Designing a minibinder against a Moraxella racemase

How can a small protein cover an exposed patch of nonpolar side chains while also accommodating the charged and polar groups around it? That is the problem posed by this site on an aspartate/glutamate racemase family protein from Moraxella. All structures and binding effects here are computed, and experiments would be needed to confirm them.

Target sequence: MVGCLRILLATNTMHKVAEFITDAIDVPFLHLIDITAQAIAIQGLDKVGLLGTSFSMTDGFYQTTLAKYGIQTIIPNESDQQIVHRIIYDELCLNEIKPSAAEQYIQIIKTLKAQGAQAVILGCTEIGLLINEENSPLPVFDTTLLHIDAAVAWMLAQ

Starting binder, 88 residues: DDIDMVIRLLEVLIAILEQQPQSSRTRYVLRILKRMLRLLKKYKKKNKHKKVKNEKFVKAIMSLLSALLGPQGISVTYEDGKFIIEVQ

Folding the sequences together gives this model.
């Protein structure tokens, strides 16, 4: 489990789910990023946006892992990164889910689309509370849902 | 069969949550449970003659469900081969 991501997840019930899955079934978080990359590659996409915490967007884990599959990862500009990060911590982690937050995320995704992103990765569980396939300007790769797929498959294989 | 028991548990939990107010969090929890249900049903369809007794699988599922459902006011325990659901 990646230490900084675990600290960020400790205050949110949904992220405790990912932590329990990782601990209980011995699937490291970095392997789960490979699962996301494979799902993107199967669709033939090679340039995607990433939304998450400021740390996850900038620490290089997604970028490095996706590059192994020939996928370029782009992140929002610095001011948009701060919007994404602050909504996670100041609103979504406190169970405050506002239409204005969804509108801001949608606008950020449109900006990533204009920069050539073909899809968007939701790298933080809380973002799935706001953004899904129904309201996103781009196809969505929700890492929480992909983690569930992997965990169930692993449990059934044992 | 433990997978059949978990399938029935998920169906009951989904029905309970569908009767609650449909906040964004409740809808997201429902998406997770429905996704799990679909995956388990697909597994059973491909392996319908296999009976599975897997205590490690049941323990992992109970941990996941406790984390998902506690904030919804729902607790699930497993005792003597039965799931016990309490709604608060």
């Amino acid at each position: 489990m990646v230490g900084c991501l675990r600290i960020l997840l400790a205050t949110n019930t949904m992220h405790k789910v990912a932590e329990f899955i990782t601990d209980a079934i011995d699937v490291p978080f970095l392997h789960l990023i490979d699962i996301t990359a494979q799902a993107i590659a199967i669709q033939g996409l090679d340039k995607v946006g990433l939304l998450g915490t400021s740390f996850s967007m900038t620490d290089g884990f997604y970028q490095t892992t996706l590059a192994k599959y020939g996928i370029q990862t782009i992140i929002p500009n610095e001011s948009d990164q701060q919007i994404v990060h602050r909504i996670i911590y100041d609103e979504l982690c406190l169970n405050e889910i506002k239409p204005s937050a969804a509108e801001q995320y949608i606008q950020i995704i449109k900006t990533l689309k204009a920069q050539g992103a073909q899809a968007v990765i939701l790298g933080c569980t809380e973002i799935g509370l706001l953004i899904n396939e129904e309201n996103s300007p781009l196809p969505v790769f929700d890492t929480t849902l992909l983690h569930i797929d992997a965990a169930v498959a692993w449990m059934l294989a044992q | 069969d433990d997978i059949d028991m978990v399938i029935r548990l998920l169906e009951v939990l989904i029905a309970i949550l569908e009767q609650q107010p449909q906040s964004s969090r409740t809808r997201y929890v429902l998406r997770i449970l429905k996704r799990m249900l679909r995956l388990l049903k697909k597994y059973k369809k491909k392996n319908k003659h296999k009976k599975v007794k897997n205590e490690k699988f049941v323990k992992a599922i109970m941990s996941l469900l406790s984390a998902l459902l506690g904030p919804q006011g729902i607790s699930v325990t497993y005792e003597d081969g039965k799931f016990i659901i309490e709604v608060q």

Each variant makes one or two swaps in the binder and is compared with the current lead, the best design so far.

Variant 1. What follows from I3W + L39M? Ile3, in the binder's first helix, rests on target Leu156, and Leu39, in the second, lies against target Asp149 and Val152. Prediction: The variant scores below the starting design, which remains the lead. No reliable binding arrangement emerges. Tryptophan may be too bulky, but its effect cannot be separated from that of methionine.

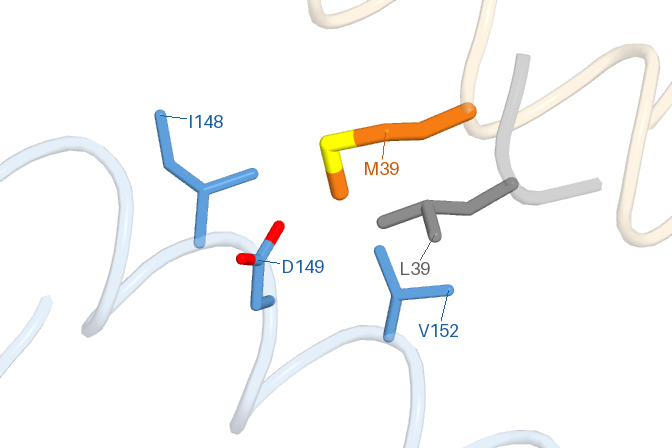
L39M near target Ile148, Asp149 and Val152, with the old side chain gray, the new one orange and target residues blue. Only one of the repeated predictions is pictured each time, with dashes for its possible hydrogen bonds; the text goes by what most predictions agree on, which may be fewer bonds.

Variant 2. How does A60N fare? Ala60, in the third helix, touches target Met155. Prediction: This is a better predicted binder and becomes the current lead. Asn60 keeps the Met155 contact, while binder Tyr28, Phe57 and Ser63 gain contacts with target Thr144, Leu156 and Phe20, respectively. The larger side chain may help seat the helices, though it shows no new hydrogen bond to the target.

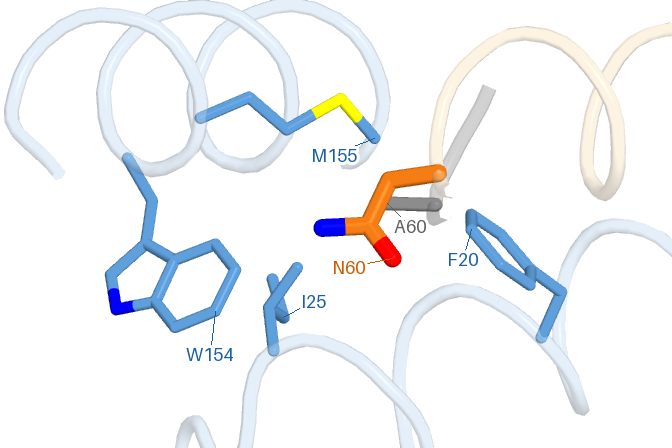
A60N with target Phe20, Ile25, Trp154 and Met155.

Variant 3. What about L39W + Y43L, both in the second helix? Leu39 meets target Asp149 and Val152, and Tyr43 covers target Leu156. Prediction: A large predicted loss results, and both swaps are dropped. The model cannot place the binder with confidence. Tryptophan's double ring might crowd the target helix, though the smaller residue at 43 could also contribute.

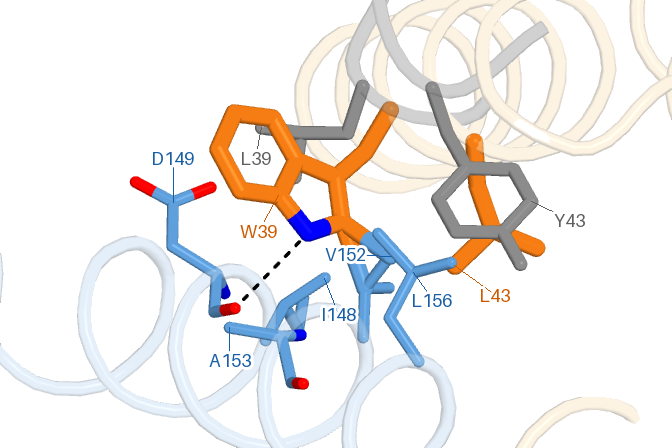
L39W + Y43L near target Asp149, Val152 and Leu156.

Variant 4. What does L39F + L40A do? Leu39 touches target Asp149 and Val152, while its neighbor Leu40 touches target Leu156. Prediction: The pair is computed to be unfavorable, so the lead stands. Phe39 keeps only Val152, Ala40 makes no lasting contact, and binder Tyr28 leaves target Thr144. Reduced nonpolar coverage is a plausible cause, with either swap potentially responsible.

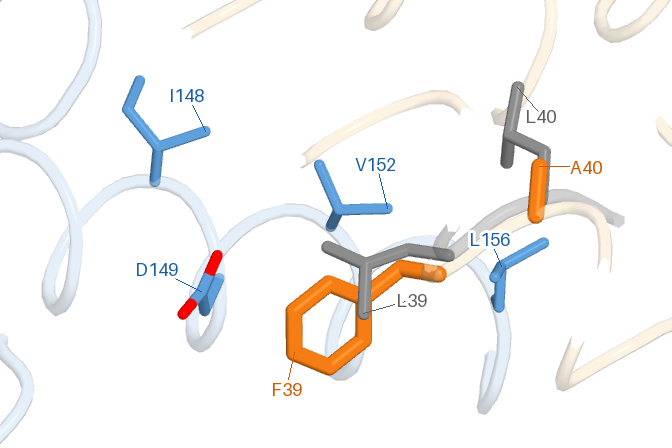
L39F + L40A near target Asp149, Val152 and Leu156.

Variant 5. How does the third helix take L64W + P71Y? Leu64 nestles against target Val17, Phe20 and Ile148, and Pro71 meets target Thr13. Prediction: The variant scores far below the current lead and is set aside. No dependable model of the complex forms. The large aromatic side chains may not fit here, but there are no contacts to confirm this.

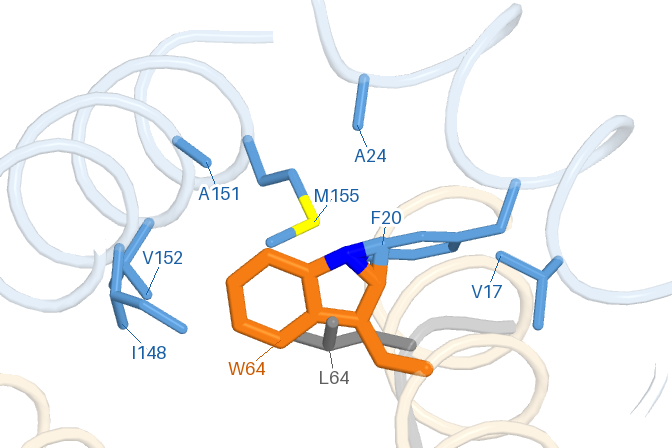
L64W among target residues including Val17, Phe20, Ile148 and Met155.

Variant 6. What is the effect of R35N + N54A? Arg35, in the second helix, forms a salt bridge with target Asp149 and a hydrogen bond to the backbone of target Leu145, packing against both. Asn54, in a loop, grazes target Met155 and Gln158. Prediction: This is expected to be a weaker binder, and neither swap is kept. Asn35 only brushes Asp149, Ala54 has no stable contact, and binder Tyr28 loses target Thr144. Short, neutral asparagine cannot form the salt bridge, which probably matters more than the faint loop contacts.

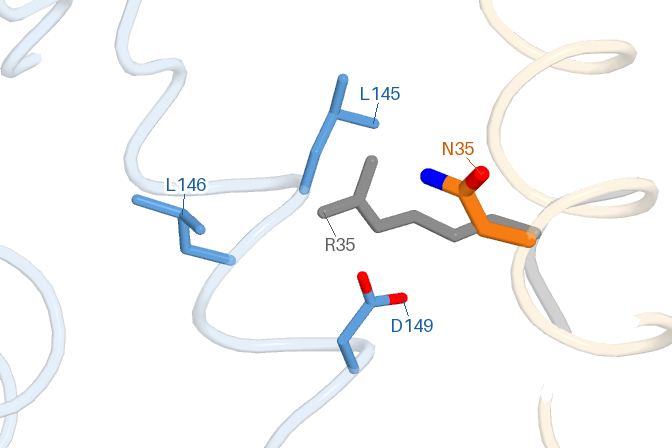
R35N with target Leu145, Leu146 and Asp149.

Variant 7. What happens with R31K + L40D in the second helix? Arg31 hydrogen-bonds to the backbone of target Gly128, and Leu40 rests on target Leu156. Prediction: The result is a poorer predicted binder, leaving the lead unchanged. Lys31 lies against target Leu145 without the hydrogen bond, and Asp40 hardly reaches Val152 and Leu156. A carboxylate is probably ill suited to those nonpolar target residues, although the lost bond may share the cost.

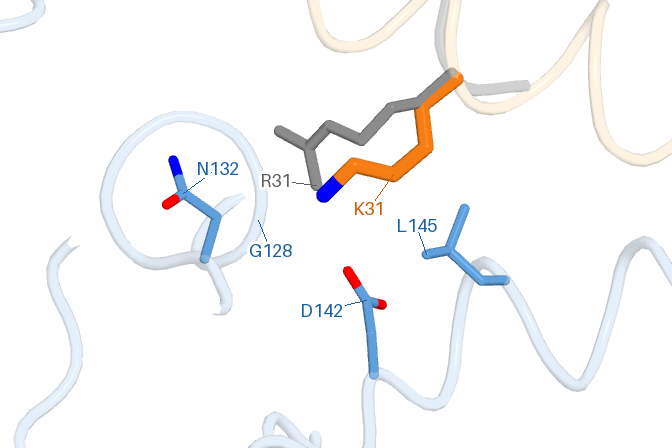
R31K with target Gly128, Asn132, Asp142 and Leu145.

Variant 8. Where does R25H + L39K rank? Arg25, early in the second helix, hydrogen-bonds to target loop residue Asn95, and Leu39 contacts target Asp149 and Val152. Prediction: It scores about level with the current lead, which stays. His25 preserves the bond and touches target Met14, Ile97 and Leu129. Lys39 keeps leucine's partners and adds target Ala153, suggesting that its hydrocarbon stem can stand in for leucine.

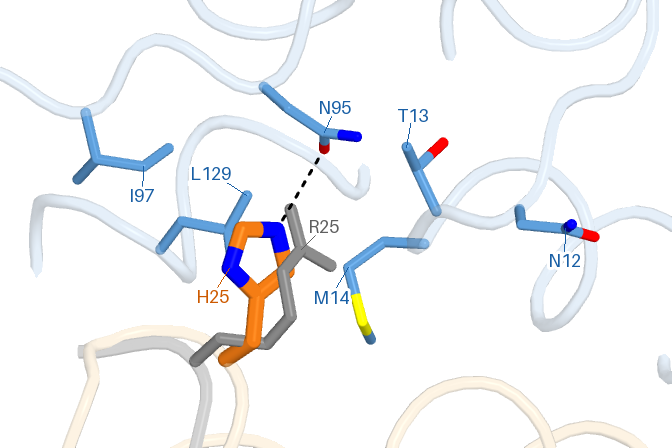
R25H near target Met14, Asn95, Ile97 and Leu129.

Variant 9. What comes of K41E + Q88N? Neither Lys41, in the second helix, nor Gln88, at the chain's end, has a persistent target contact. Prediction: Computed binding is essentially unchanged, and the swaps are not adopted. The new residues also stay off the target, which probably explains why a charge reversal is tolerated. Elsewhere, binder Leu64 picks up target Met155.

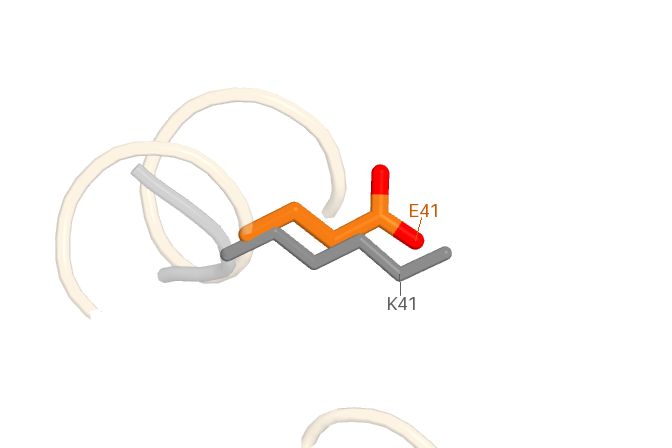
K41E, with no target residue close enough to draw.

Variant 10. How does L64M + A67P compare? In the third helix, Leu64 contacts target Val17, Phe20 and Ile148, and Ala67 contacts target Lys16. Prediction: This brings a predicted loss, so the lead holds. Met64 moves to target Met155 and Pro67 to target Val17. Binder Tyr28, Leu68 and Pro71 lose target Met14, Val17 and Thr13, respectively. Proline cannot donate a backbone hydrogen bond and may distort the helix, though methionine's role is unresolved.

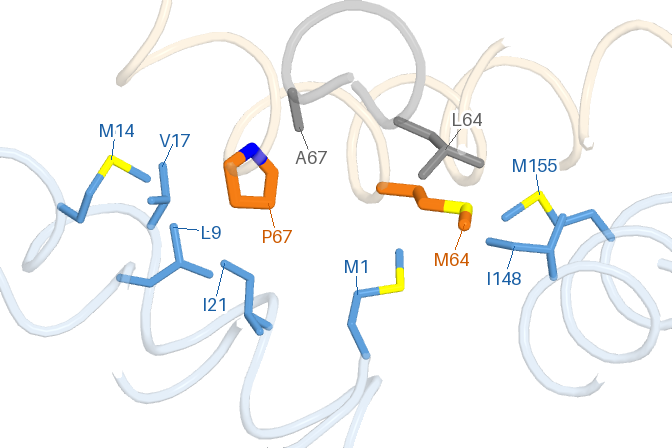
L64M + A67P near target Met14, Val17, Ile148 and Met155.

Variant 11. What does S24A + Y43L bring? At opposite ends of the second helix, Ser24 skims target Ile97 and Leu129, and Tyr43 lies on target Leu156. Prediction: The variant scores below the current lead and is discarded. Ala24 sits against Ile97 and Leu43 retains Leu156. Binder Met36 and Leu40 gain target Ile148 and Val152, while binder Tyr28 loses target Thr144. These mixed changes do not clearly explain the result.

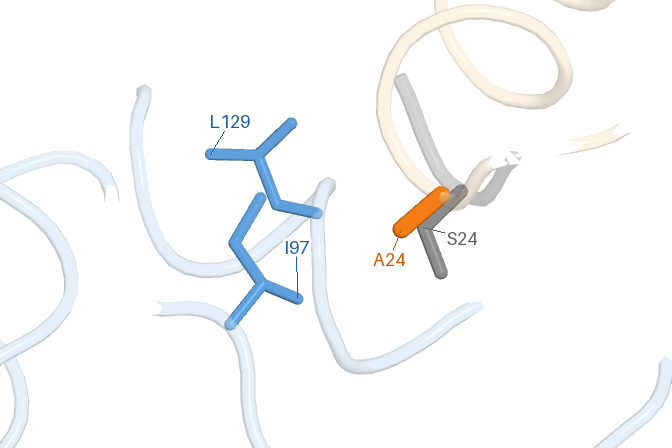
S24A with target Ile97 and Leu129.

Variant 12. How does A15R + I61M perform? Ala15, in the first helix, has no regular target contact, and Ile61, in the third, presses on target Met155. Prediction: The pair is computed to be favorable, and both swaps enter the lead. Arg15 remains off the target and Met61 touches Met155 only lightly, while binder Leu64 gains that contact. Flexible methionine may let its neighbor settle, but Variant 9 gained the same contact without benefit, so the cause is uncertain.

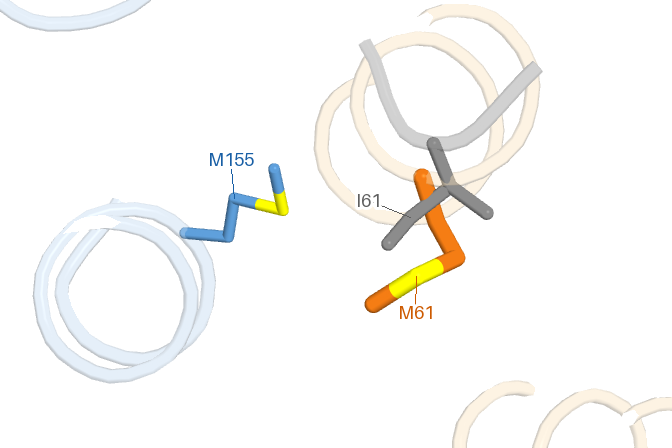
I61M beside target Met155.

Variant 13. What does R25P do? Arg25 hydrogen-bonds to target Asn95 and packs against it and target Leu129. Prediction: There is no appreciable computed change, and the lead keeps arginine. Pro25 gives up those interactions and touches target Ile97. The hydrogen bond thus seems dispensable, and proline is often tolerated near the start of a helix.

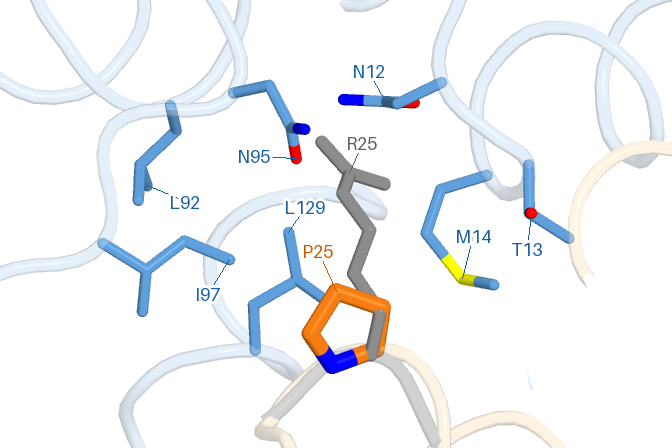
R25P near target Leu92, Asn95, Ile97 and Leu129.

Variant 14. What is the outcome of L39I + A67Q? Leu39 sits against target Asp149 and Val152, and Ala67 now meets target Phe20. Prediction: This variant is expected to be a stronger binder and takes the lead. Both new residues keep the same partners. Binder Tyr28 gains target Leu145, while binder Arg31 and Arg35 lose their hydrogen bonds to the target backbone. A subtly better fit is possible, but the contacts single out neither swap.

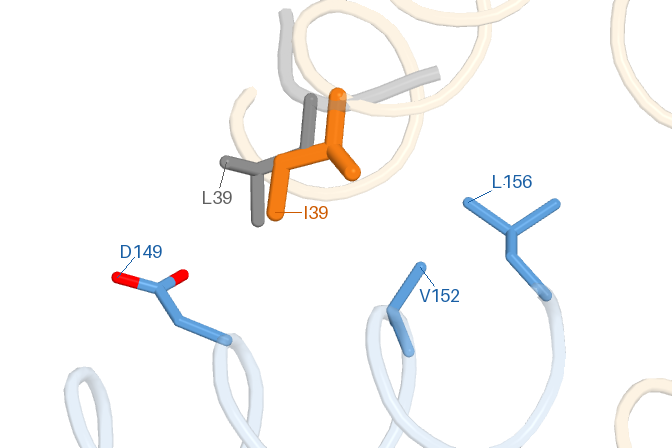
L39I with target Asp149, Val152 and Leu156.

Variant 15. How does R25Q + Y28L fare? Arg25 hydrogen-bonds to target Asn95 and touches target Leu129. Tyr28, also in the second helix, hydrogen-bonds to target Asp142 and spreads across it and target Met14, Gly128, Leu129, Thr144 and Leu145. Prediction: The result is a predicted gain, and both swaps are kept. The binder shifts, with Leu28 against target Thr125, Glu126 and Leu129, and Gln25 just grazing target Leu9 and Asn95. Binder Ser24 now hydrogen-bonds to the target's Leu92 backbone and, through its own backbone, to Asn95. Binder Arg27 takes over target Ile97 from Ser24, while binder Ser63 and Leu64 release target Phe20 and Ile148. Smaller side chains may let the helix reseat, though neither swap is tested alone.

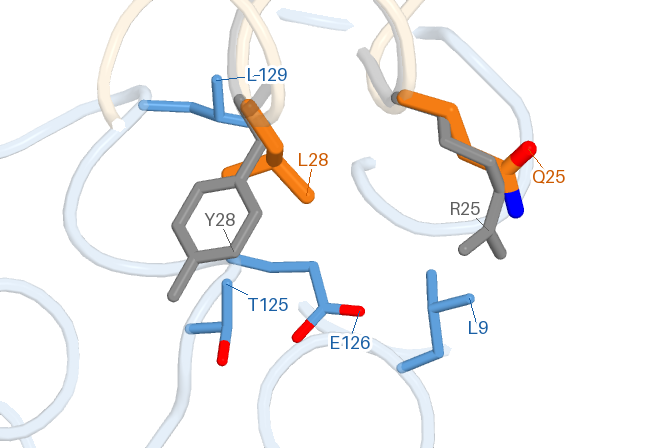
R25Q + Y28L with target Leu9, Thr125, Glu126 and Leu129, the earlier binder superimposed on the new pose.

Variant 15 is the best design overall, carrying A15R + R25Q + Y28L + L39I + A60N + I61M + A67Q. It scores far above the start, and its interface is modelled with confidence.

Final binder: DDIDMVIRLLEVLIRILEQQPQSSQTRLVLRILKRMLRILKKYKKKNKHKKVKNEKFVKNMMSLLSQLLGPQGISVTYEDGKFIIEVQ

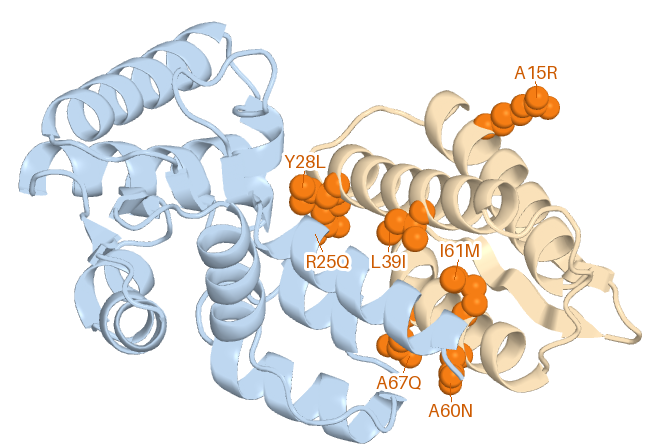
The final complex, with the target pale blue, the binder pale orange and side chains that differ from the start as orange spheres.

What does this target want from a binder? The predictions favor nonpolar coverage of its helical Ile148, Val152, Met155 and Leu156. Binder Ile32 and Met36 cover Ile148, and Ile39 covers Val152. Binder Ile3, Leu40, Tyr43 and Phe57 gather on Leu156, while Phe57, Met61 and Leu64 meet Met155. Asparagine at 60, beside target Trp154 and Met155, is the only swap with a predicted gain on its own.

Along the polar border, the models favor arginines at binder positions 31 and 35, which form salt bridges with target Asp142 and Asp149. They also favor serine at 24, bonding near target Leu92 and Asn95, and leucine at 28, paired with glutamine at 25, a position that otherwise appears tolerant.

The predictions discourage large aromatics at binder positions 39 and 64, alanine or aspartate at 40, a short neutral residue at 35 and proline at 67. Each of these cautions comes from paired swaps and remains provisional.